# Designing a minibinder against a flavin reductase-like protein

The target was a flavin reductase like domain-containing protein from Mycobacteriales.

Target sequence: MEESALSPEVLRGAYGAFPSGVTALCAMGDDRAVGMAASSFTSVSLEPALVSVCVARSSTTWPVLRRARRLGVSVLSEAQDSAARALAAKDASRRFDNIDWESSSDGAIFVRGSALWLDCSVVEEVPAGDHEIVVLAIERLYAYPDIEPIVFHSSRFRKLS

Starting binder sequence: GFLFFFFFPSYDGDGDAIGDFNEALYDLADRITDEREQEALADGVEALLMASGNPARRRRILAKIRRRFPDLFEELVQILEDYFRARARERQ

Backbone model:
Amino acid sequence: MEESALSPEVLRGAYGAFPSGVTALCAMGDDRAVGMAASSFTSVSLEPALVSVCVARSSTTWPVLRRARRLGVSVLSEAQDSAARALAAKDASRRFDNIDWESSSDGAIFVRGSALWLDCSVVEEVPAGDHEIVVLAIERLYAYPDIEPIVFHSSRFRKLS
Amino acid sequence: GFLFFFFFPSYDGDGDAIGDFNEALYDLADRITDEREQEALADGVEALLMASGNPARRRRILAKIRRRFPDLFEELVQILEDYFRARARERQ
Repeated sequence: MEESALSPEVLRGAYGAFPSGVTALCAMGDDRAVGMAASSFTSVSLEPALVSVCVARSSTTWPVLRRARRLGVSVLSEAQDSAARALAAKDASRRFDNIDWESSSDGAIFVRGSALWLDCSVVEEVPAGDHEIVVLAIERLYAYPDIEPIVFHSSRFRKLS
Repeated sequence: GFLFFFFFPSYDGDGDAIGDFNEALYDLADRITDEREQEALADGVEALLMASGNPARRRRILAKIRRRFPDLFEELVQILEDYFRARARERQ
């Protein structure tokens, strides 16, 4: 067997061997929806109900999201690869132009048509190299089990079926 | 579901080298209408990046991409060169 380099390109490719979903992390900012995509969503705890996502320390979106009272986490569906791409777009002001979303009274933003909505508050941010592990408490949950999720695997969006 | 992404663990598009690389690859892949061909391009690019440190394997992968996507090949090479140049600047 041949040893691979530990470059960012190799690591990102290798990490794609572990299939994941894609989540949208969204909240209402001062006067507009703010959001980003993440494939690092993980369940953490049942009591209390906790989940986590990892965000880059260099993110200019996370500082805005972290100030929100509530953060909406949407598990994107197989039909929402365009939403995942849009939330990763360079121009943050255009990310929500073609996304069907709604906000709660507490400022969480949810992507309509997703398989799962989690209304969350930030509990902890744990430094981990060039990222942070963000621990979120689930305050409310809306599940749509008939909606099939998008899968991120091998650096590509895939469907279960 | 066939677009190539270097998502991990999160991404917000703020002009870093990987973000620019992904956008350029999307623009290139959008010119391919056949879903199977889009997937083949994504597979080839991933294999190329994973072949770090193996020049013979990189040459074989590049040759396959050139044969299958002759009209896009030079643009792809430029996208890769731009990425590695930008990545080198980020490390400084």

All structures and effects on binding were computed rather than measured in experiments.

## The binder's N-terminal loop and neighbouring helices

The first variant, Phe7→Tyr + Ser10→Tyr + Glu39→Tyr, looked like a step backward in predicted binding, so the starting design remained the incumbent, or best so far. In the binder's loop, Phe7 had rested against target Ala37, Phe152 and Phe157, whereas tyrosine lay against target Arg12 and hydrogen-bonded to the Glu9 backbone. Tyr10 found new neighbours but lost serine's hydrogen bonds to the target backbone at Cys54 and Ala56. On helix 2, Tyr39 could not keep the salt bridge to target Arg156. Any of these changes may have contributed.

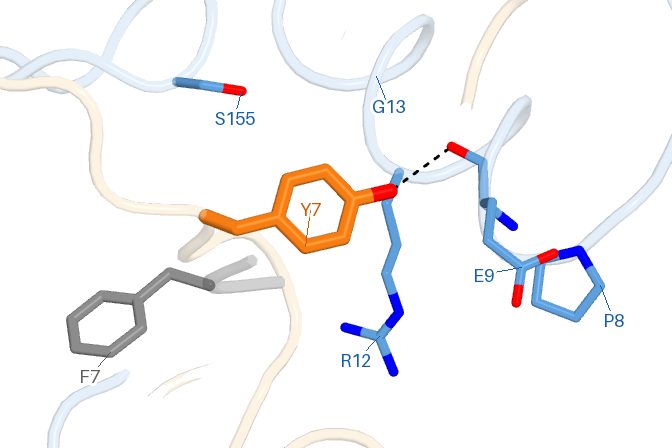
Phe7→Tyr near target Glu9 and Arg12, with the old binder laid onto the new pose, the old side chain gray, the new one orange and target residues blue. In every panel, a dashed line is a polar contact in that particular model; the text counts only contacts that most of the models share.

With Asp20→Pro + Tyr26→Ile + Asp43→Tyr + Phe84→Val swapped in, the binder was predicted to end up weaker. Replacing the aspartates removed salt bridges to target Lys90 and Arg156, and Val84 on helix 4 no longer reached target Glu9. Ile26 still touched target Arg85. Proline, which lacks a backbone amide hydrogen, may also have disturbed helix 1.

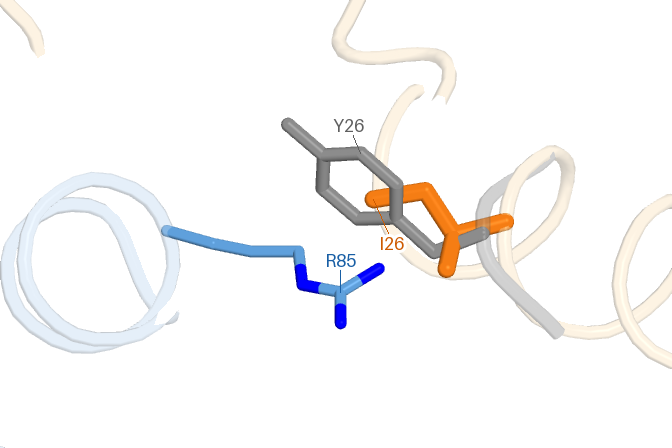
Tyr26→Ile beside target Arg85.

The predicted effect of Leu3→Lys, judged against the incumbent, was neutral. Leucine had leaned on target Arg85, while lysine formed a salt bridge with target Asp81 and a backbone hydrogen bond with target Phe157. Binder Asp30, however, lost its salt bridge to target Arg85. Gains and losses apparently balanced, and the mutation was not retained.

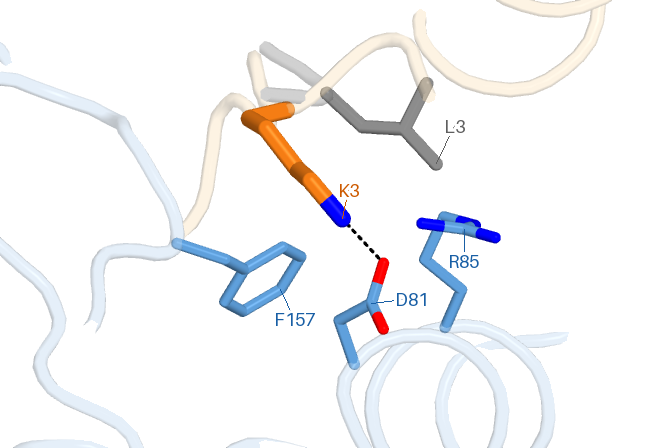
Leu3→Lys with target Asp81, Arg85 and Phe157.

Asp12→Tyr + Ile18→Gln + Asn54→Lys was classed as reducing predicted affinity. Loop residue Asp12 had hydrogen-bonded to target Ser59, Thr60 and Thr61, where hydroxyls and backbone amides suit a small carboxylate. Tyr12 lay instead against target Arg12 and Tyr15, and the binder shifted on the target. Gln18 added a hydrogen bond to target Arg12, and Lys54 stayed beside target Glu2, making the lost aspartate network the likeliest cause.

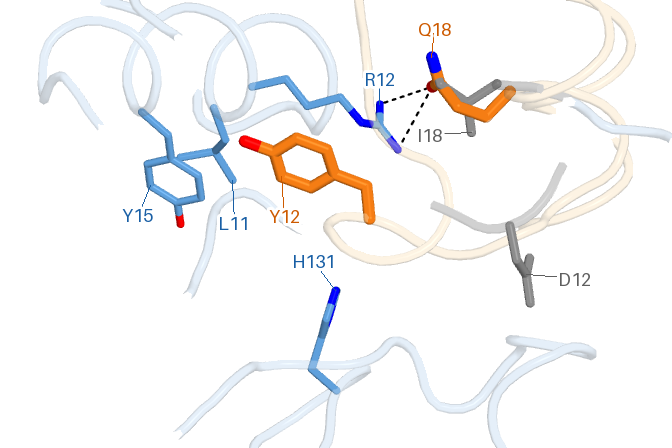
Asp12→Tyr + Ile18→Gln near target Arg12 and Tyr15, with the old binder laid onto the new pose.

When Leu3→Lys + Phe7→Ala + Pro9→Asn + Asp14→Glu was introduced, the modelled complex was tighter, and this variant became the incumbent. Lys3 again paired with target Asp81. Ala7 gave up most of phenylalanine's contacts, while Asn9 preserved the backbone pairing with target Ser39 and Ser40. The longer Glu14 exchanged hydrogen bonds to target Thr60 for a salt bridge with target Arg12, and the backbones of binder Phe2 and Phe4 engaged target Arg85. Since Lys3 alone had been neutral, the gain probably required at least one of the other mutations.

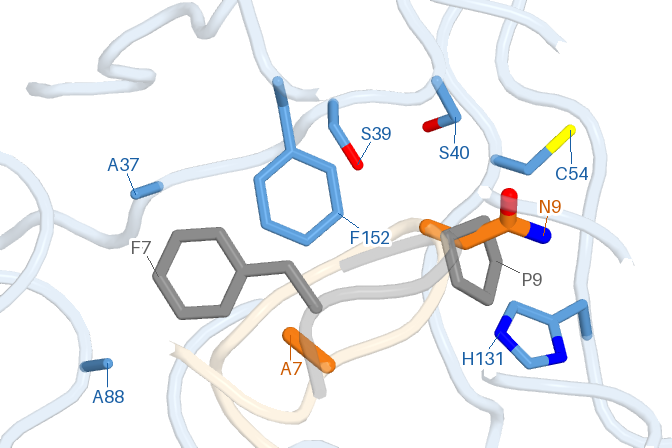
Pro9→Asn + Phe7→Ala among target Ala37, Ser39, Ser40, His131 and Phe152.

## Loop aromatics and helix 2

Phe5→Tyr + Asn9→Tyr + Asp16→Tyr + Met50→Trp was computed to be a probable impairment. Tyr5 lost phenylalanine's contacts with target Ala88 and Phe152, and the nearby backbone hydrogen bonds to target Arg85 disappeared. Tyr9 and Trp50 kept much the same neighbours as their predecessors, and Tyr16 settled against target Lys90. The added aromatic bulk thus found little new to touch.

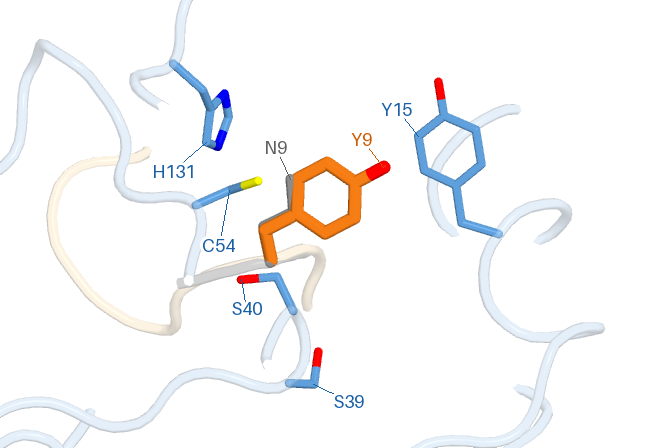
Asn9→Tyr with target Ser39, Ser40, Cys54 and His131.

The Phe5→Tyr + Ile18→Gln + Glu23→Gln + Leu49→Tyr variant looked like a large step backward in predicted binding. Tyr5 lost contact with target Arg85, Gln18 hydrogen-bonded to target Arg12, Gln23 shed only marginal contacts, and Tyr49 stayed against target Glu9. Elsewhere, binder Lys3 lost its salt bridge, and binder Phe6 left target Glu9 and Arg12. Tyr5 and Gln18 had each now recurred in unfavorable variants, although neither was tested alone.

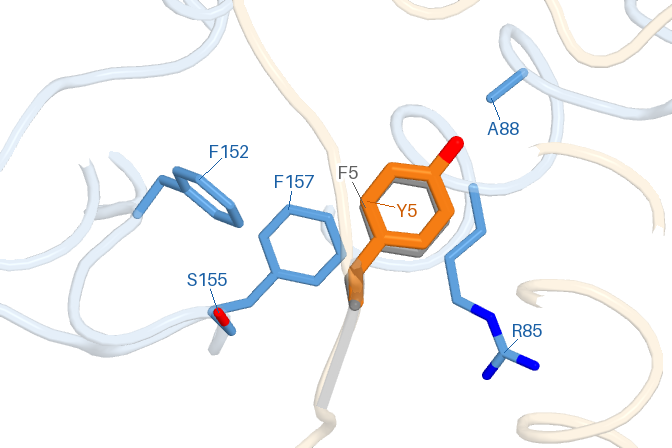
Phe5→Tyr among target Arg85, Ala88, Phe152 and Phe157.

Swapping in Glu39→Asp + Glu46→Leu + Ser52→Asp gave a binder predicted to be stronger, and all three mutations were carried forward. Asp39 kept the salt bridge to target Arg156. Leu46 gave up its own bridge to that arginine but stayed against target Ser154. With binder Asp39 and Asp43 nearby, another carboxylate may have been unnecessary, and leucine costs less to remove from water. Asp52 kept a hydrogen bond to target Ser7, though close to the like charge of target Glu9. The contacts did not clearly explain the gain.

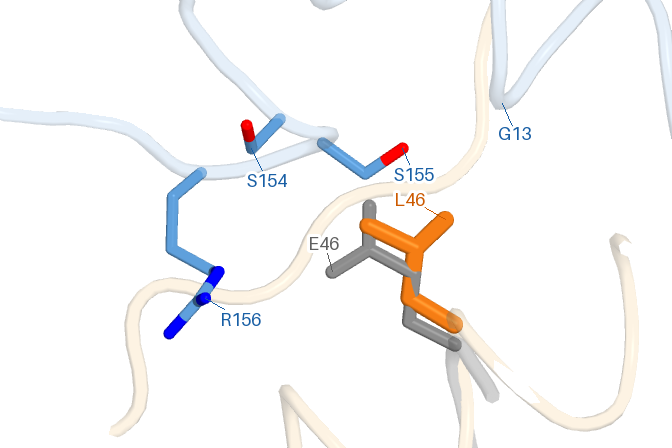
Glu46→Leu beside target Ser154, Ser155 and Arg156.

Judged against the new incumbent, the computed effect of Phe6→Leu + Tyr11→Phe + Asp16→Thr was neutral, and the variant was set aside. Leu6 still touched target Arg12 but not Glu9, and Thr16 lost contact with target Lys90. Phe11 preserved the backbone hydrogen bond to target Ala37 and added contacts with target Ala38 and Phe152, suggesting that the tyrosine hydroxyl was dispensable.

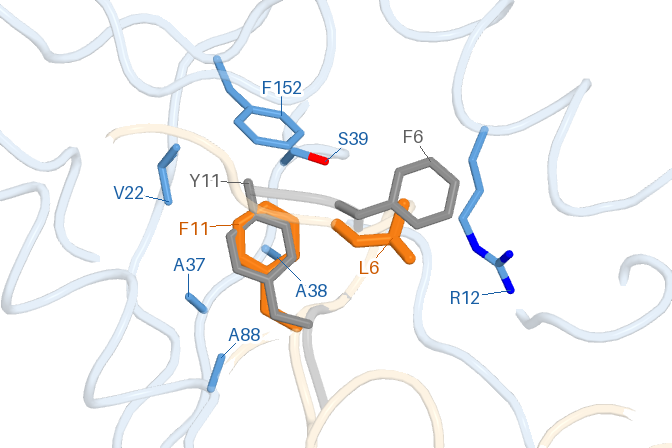
Tyr11→Phe + Phe6→Leu with target Arg12, Val22, Ala37 and Phe152.

Phe4→Leu + Phe8→Asp + Asp12→Pro was classed by the predictions as affinity-reducing. Leu4 stayed against target Ser155 but lost the backbone bond to target Arg85. Asp8 made a backbone hydrogen bond to target Ser39 but forfeited the ring's contacts with target Arg12, Tyr15 and His131. Pro12 lost both the network around target Ser59 to Thr61 and a salt bridge to target Arg95, again pointing to the value of binder Asp12.

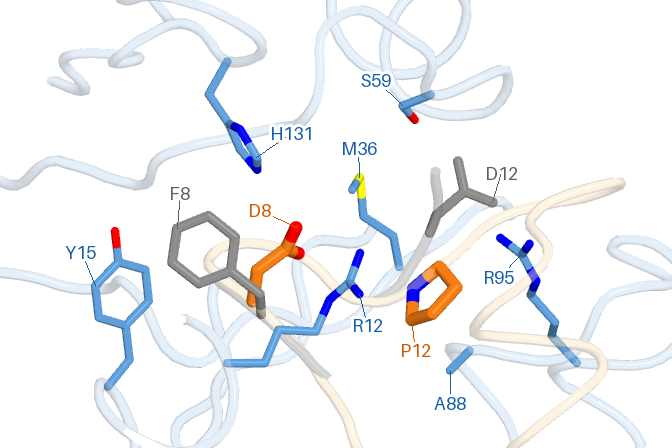
Asp12→Pro + Phe8→Asp with target Arg12, Tyr15, Ser59 and Arg95.

## Helical contacts and the adjoining loop

When Asp20→Thr + Met50→Phe + Arg60→Lys was introduced, the modelled complex was far weaker. Thr20 lost the salt bridge to target Lys90, and Lys60 on helix 3 lost a glancing contact with target Glu2. Phe50 covered target Gly13 and Ala14, as methionine had, and also reached target Val10. A rigid ring might suit this helical surface less well than flexible methionine, but the contacts did not explain so large a decline.

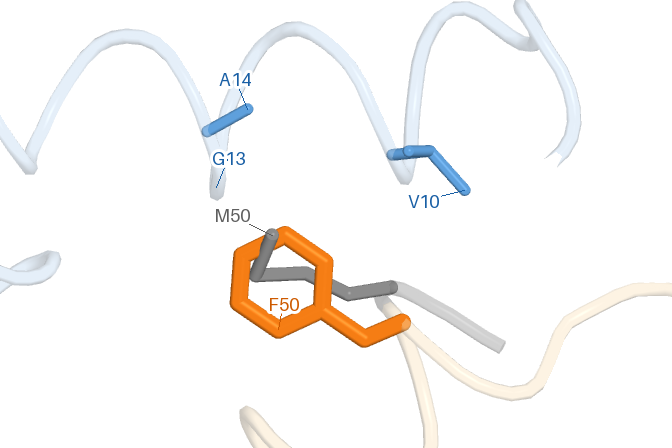
Met50→Phe against target Val10, Gly13 and Ala14.

Asp20→Glu alone was predicted to make little difference, and the incumbent stood. Glutamate retained the charge but only grazed target Lys90, forming no salt bridge. That bridge therefore seemed to contribute little, and its loss was unlikely to account for the preceding result by itself.

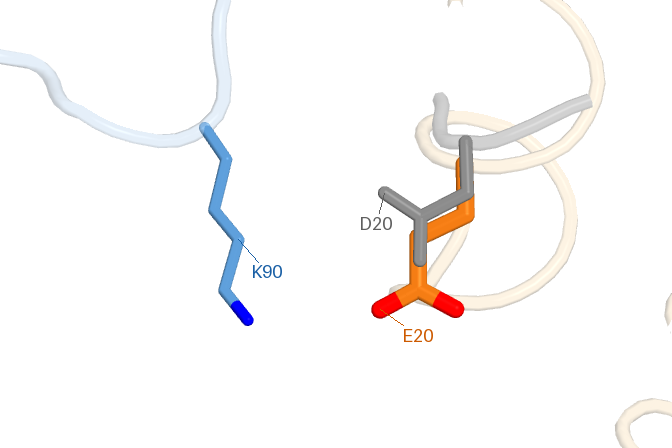
Asp20→Glu near target Lys90.

The Phe5→Leu + Phe6→Leu + Phe8→Ile + Tyr11→Phe variant looked level with the incumbent in predicted binding and was not adopted. The smaller side chains kept some of the old contacts: Leu5 with target Phe157, Leu6 with target Arg12, and Ile8 with target Arg12 and Tyr15. Phe11 reached target Phe152 and Phe157, while binder Asn9 gained hydrogen bonds to target Ser39, Ser40 and His131. Aliphatic residues appeared able to replace these rings, perhaps helped by those gains.

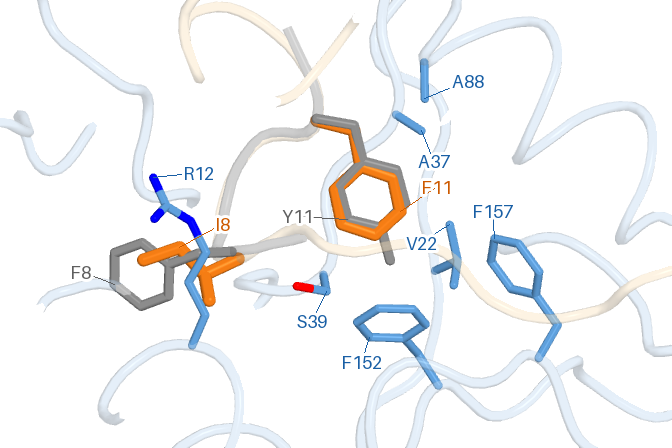
Tyr11→Phe + Phe8→Ile among target Arg12, Ala37, Phe152 and Phe157.

With Leu49→Phe swapped in, the design was expected to bind much like the incumbent, which was retained. On helix 2, leucine had only brushed target Glu9 and Val10, whereas phenylalanine lay against Glu9. A nonpolar ring may gain little from covering a charged residue.

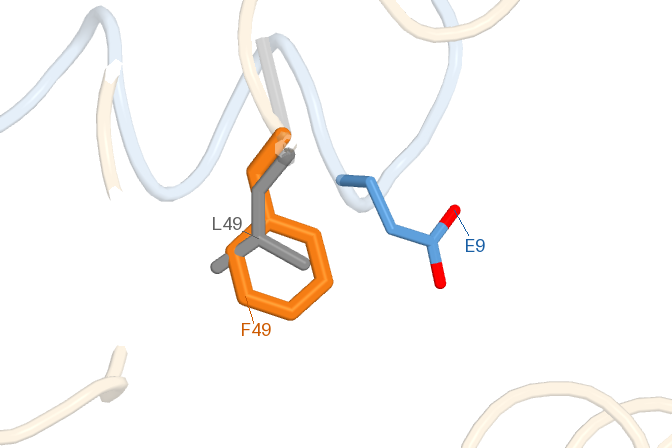
Leu49→Phe beside target Glu9.

The predicted effect of Ala29→Gly was an improvement, and this variant became the incumbent. Neither residue made a lasting contact with the target from this position in helix 1, and the only new contact was between binder Tyr11 and target Ala38. Glycine usually destabilizes helices, so the benefit was not readily explained, though a small adjustment in how the helix supported the loop was possible.

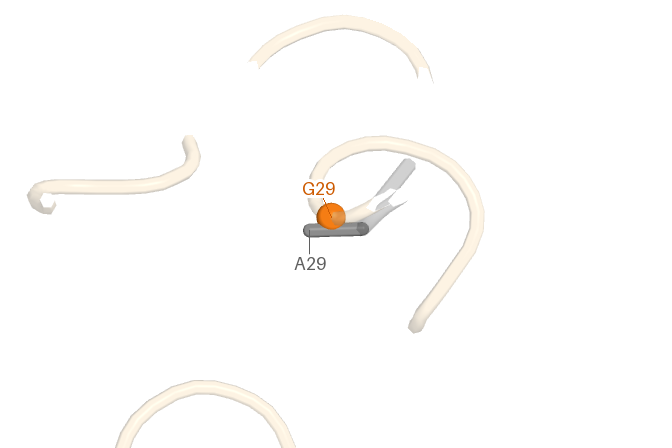
Ala29→Gly, with no target residue close enough to be drawn.

Phe4→Trp + Gly13→Met + Asn22→Glu + Arg57→Tyr was classed as greatly reducing predicted affinity. Trp4 kept contact with target Arg156 but lost target Ser155 and the backbone bond to target Arg85. Binder Met13 lost glycine's backbone hydrogen bond to target Ser58, Glu22 lost a faint contact with target Arg85, and Tyr57 gave up the salt bridge to target Glu2. Binder Asn9 also lost its backbone pairing with target Ser39. The loop may have needed glycine's conformational freedom, although no variant isolated that effect.

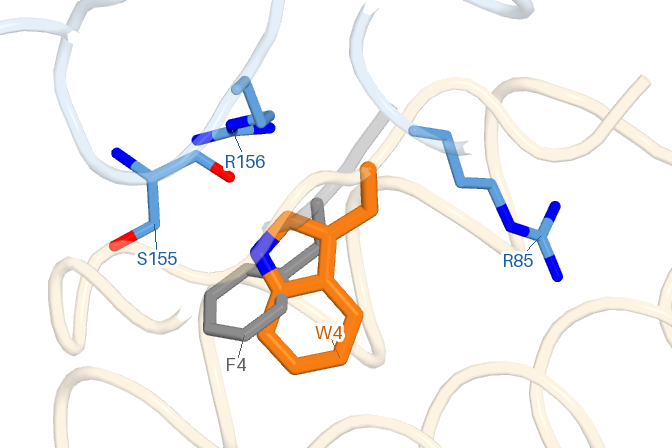
Phe4→Trp with target Arg85, Ser155 and Arg156.

## The interface as a whole

The best design carried Leu3→Lys + Phe7→Ala + Pro9→Asn + Asp14→Glu + Ala29→Gly + Glu39→Asp + Glu46→Leu + Ser52→Asp. It was predicted to bind far better than the starting design, and its interface was modelled with confidence.

Final binder sequence: GFKFFFAFNSYDGEGDAIGDFNEALYDLGDRITDEREQDALADGVLALLMADGNPARRRRILAKIRRRFPDLFEELVQILEDYFRARARERQ

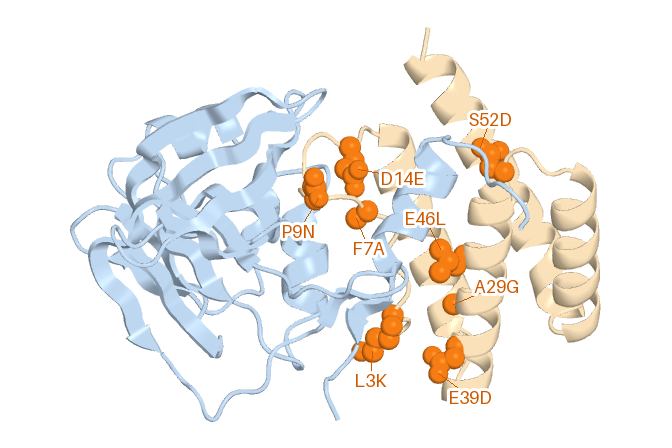
The final complex, with the target pale blue, the binder pale orange and side chains that differ from the start shown as orange spheres.

The predictions favored a binder loop whose backbone paired with target Ala37, Ser39, Ser40, Ser155 and Phe157. Along that loop, they favored hydrophobic side chains at positions 5, 6 and 8, an aromatic ring at 11, and small polar residues at 10 and 12, notably Asp12 facing target Ser59 to Thr61 and Arg95. Position 7 needed no ring. Around this core, the best design matched charges: binder Lys3 with target Asp81, Glu14 with target Arg12, Asp43 with target Arg156, and Arg57 with target Glu2. On helix 2, Leu46 and Met50 supplied nonpolar contacts.

The predictions disfavored variants that replaced binder Asp12 or Gly13, put tyrosine at position 5 or 10, placed an aromatic ring at 50, or removed several salt bridges together. Because each of those changes came with other mutations, they are best treated as risks to avoid rather than established causes.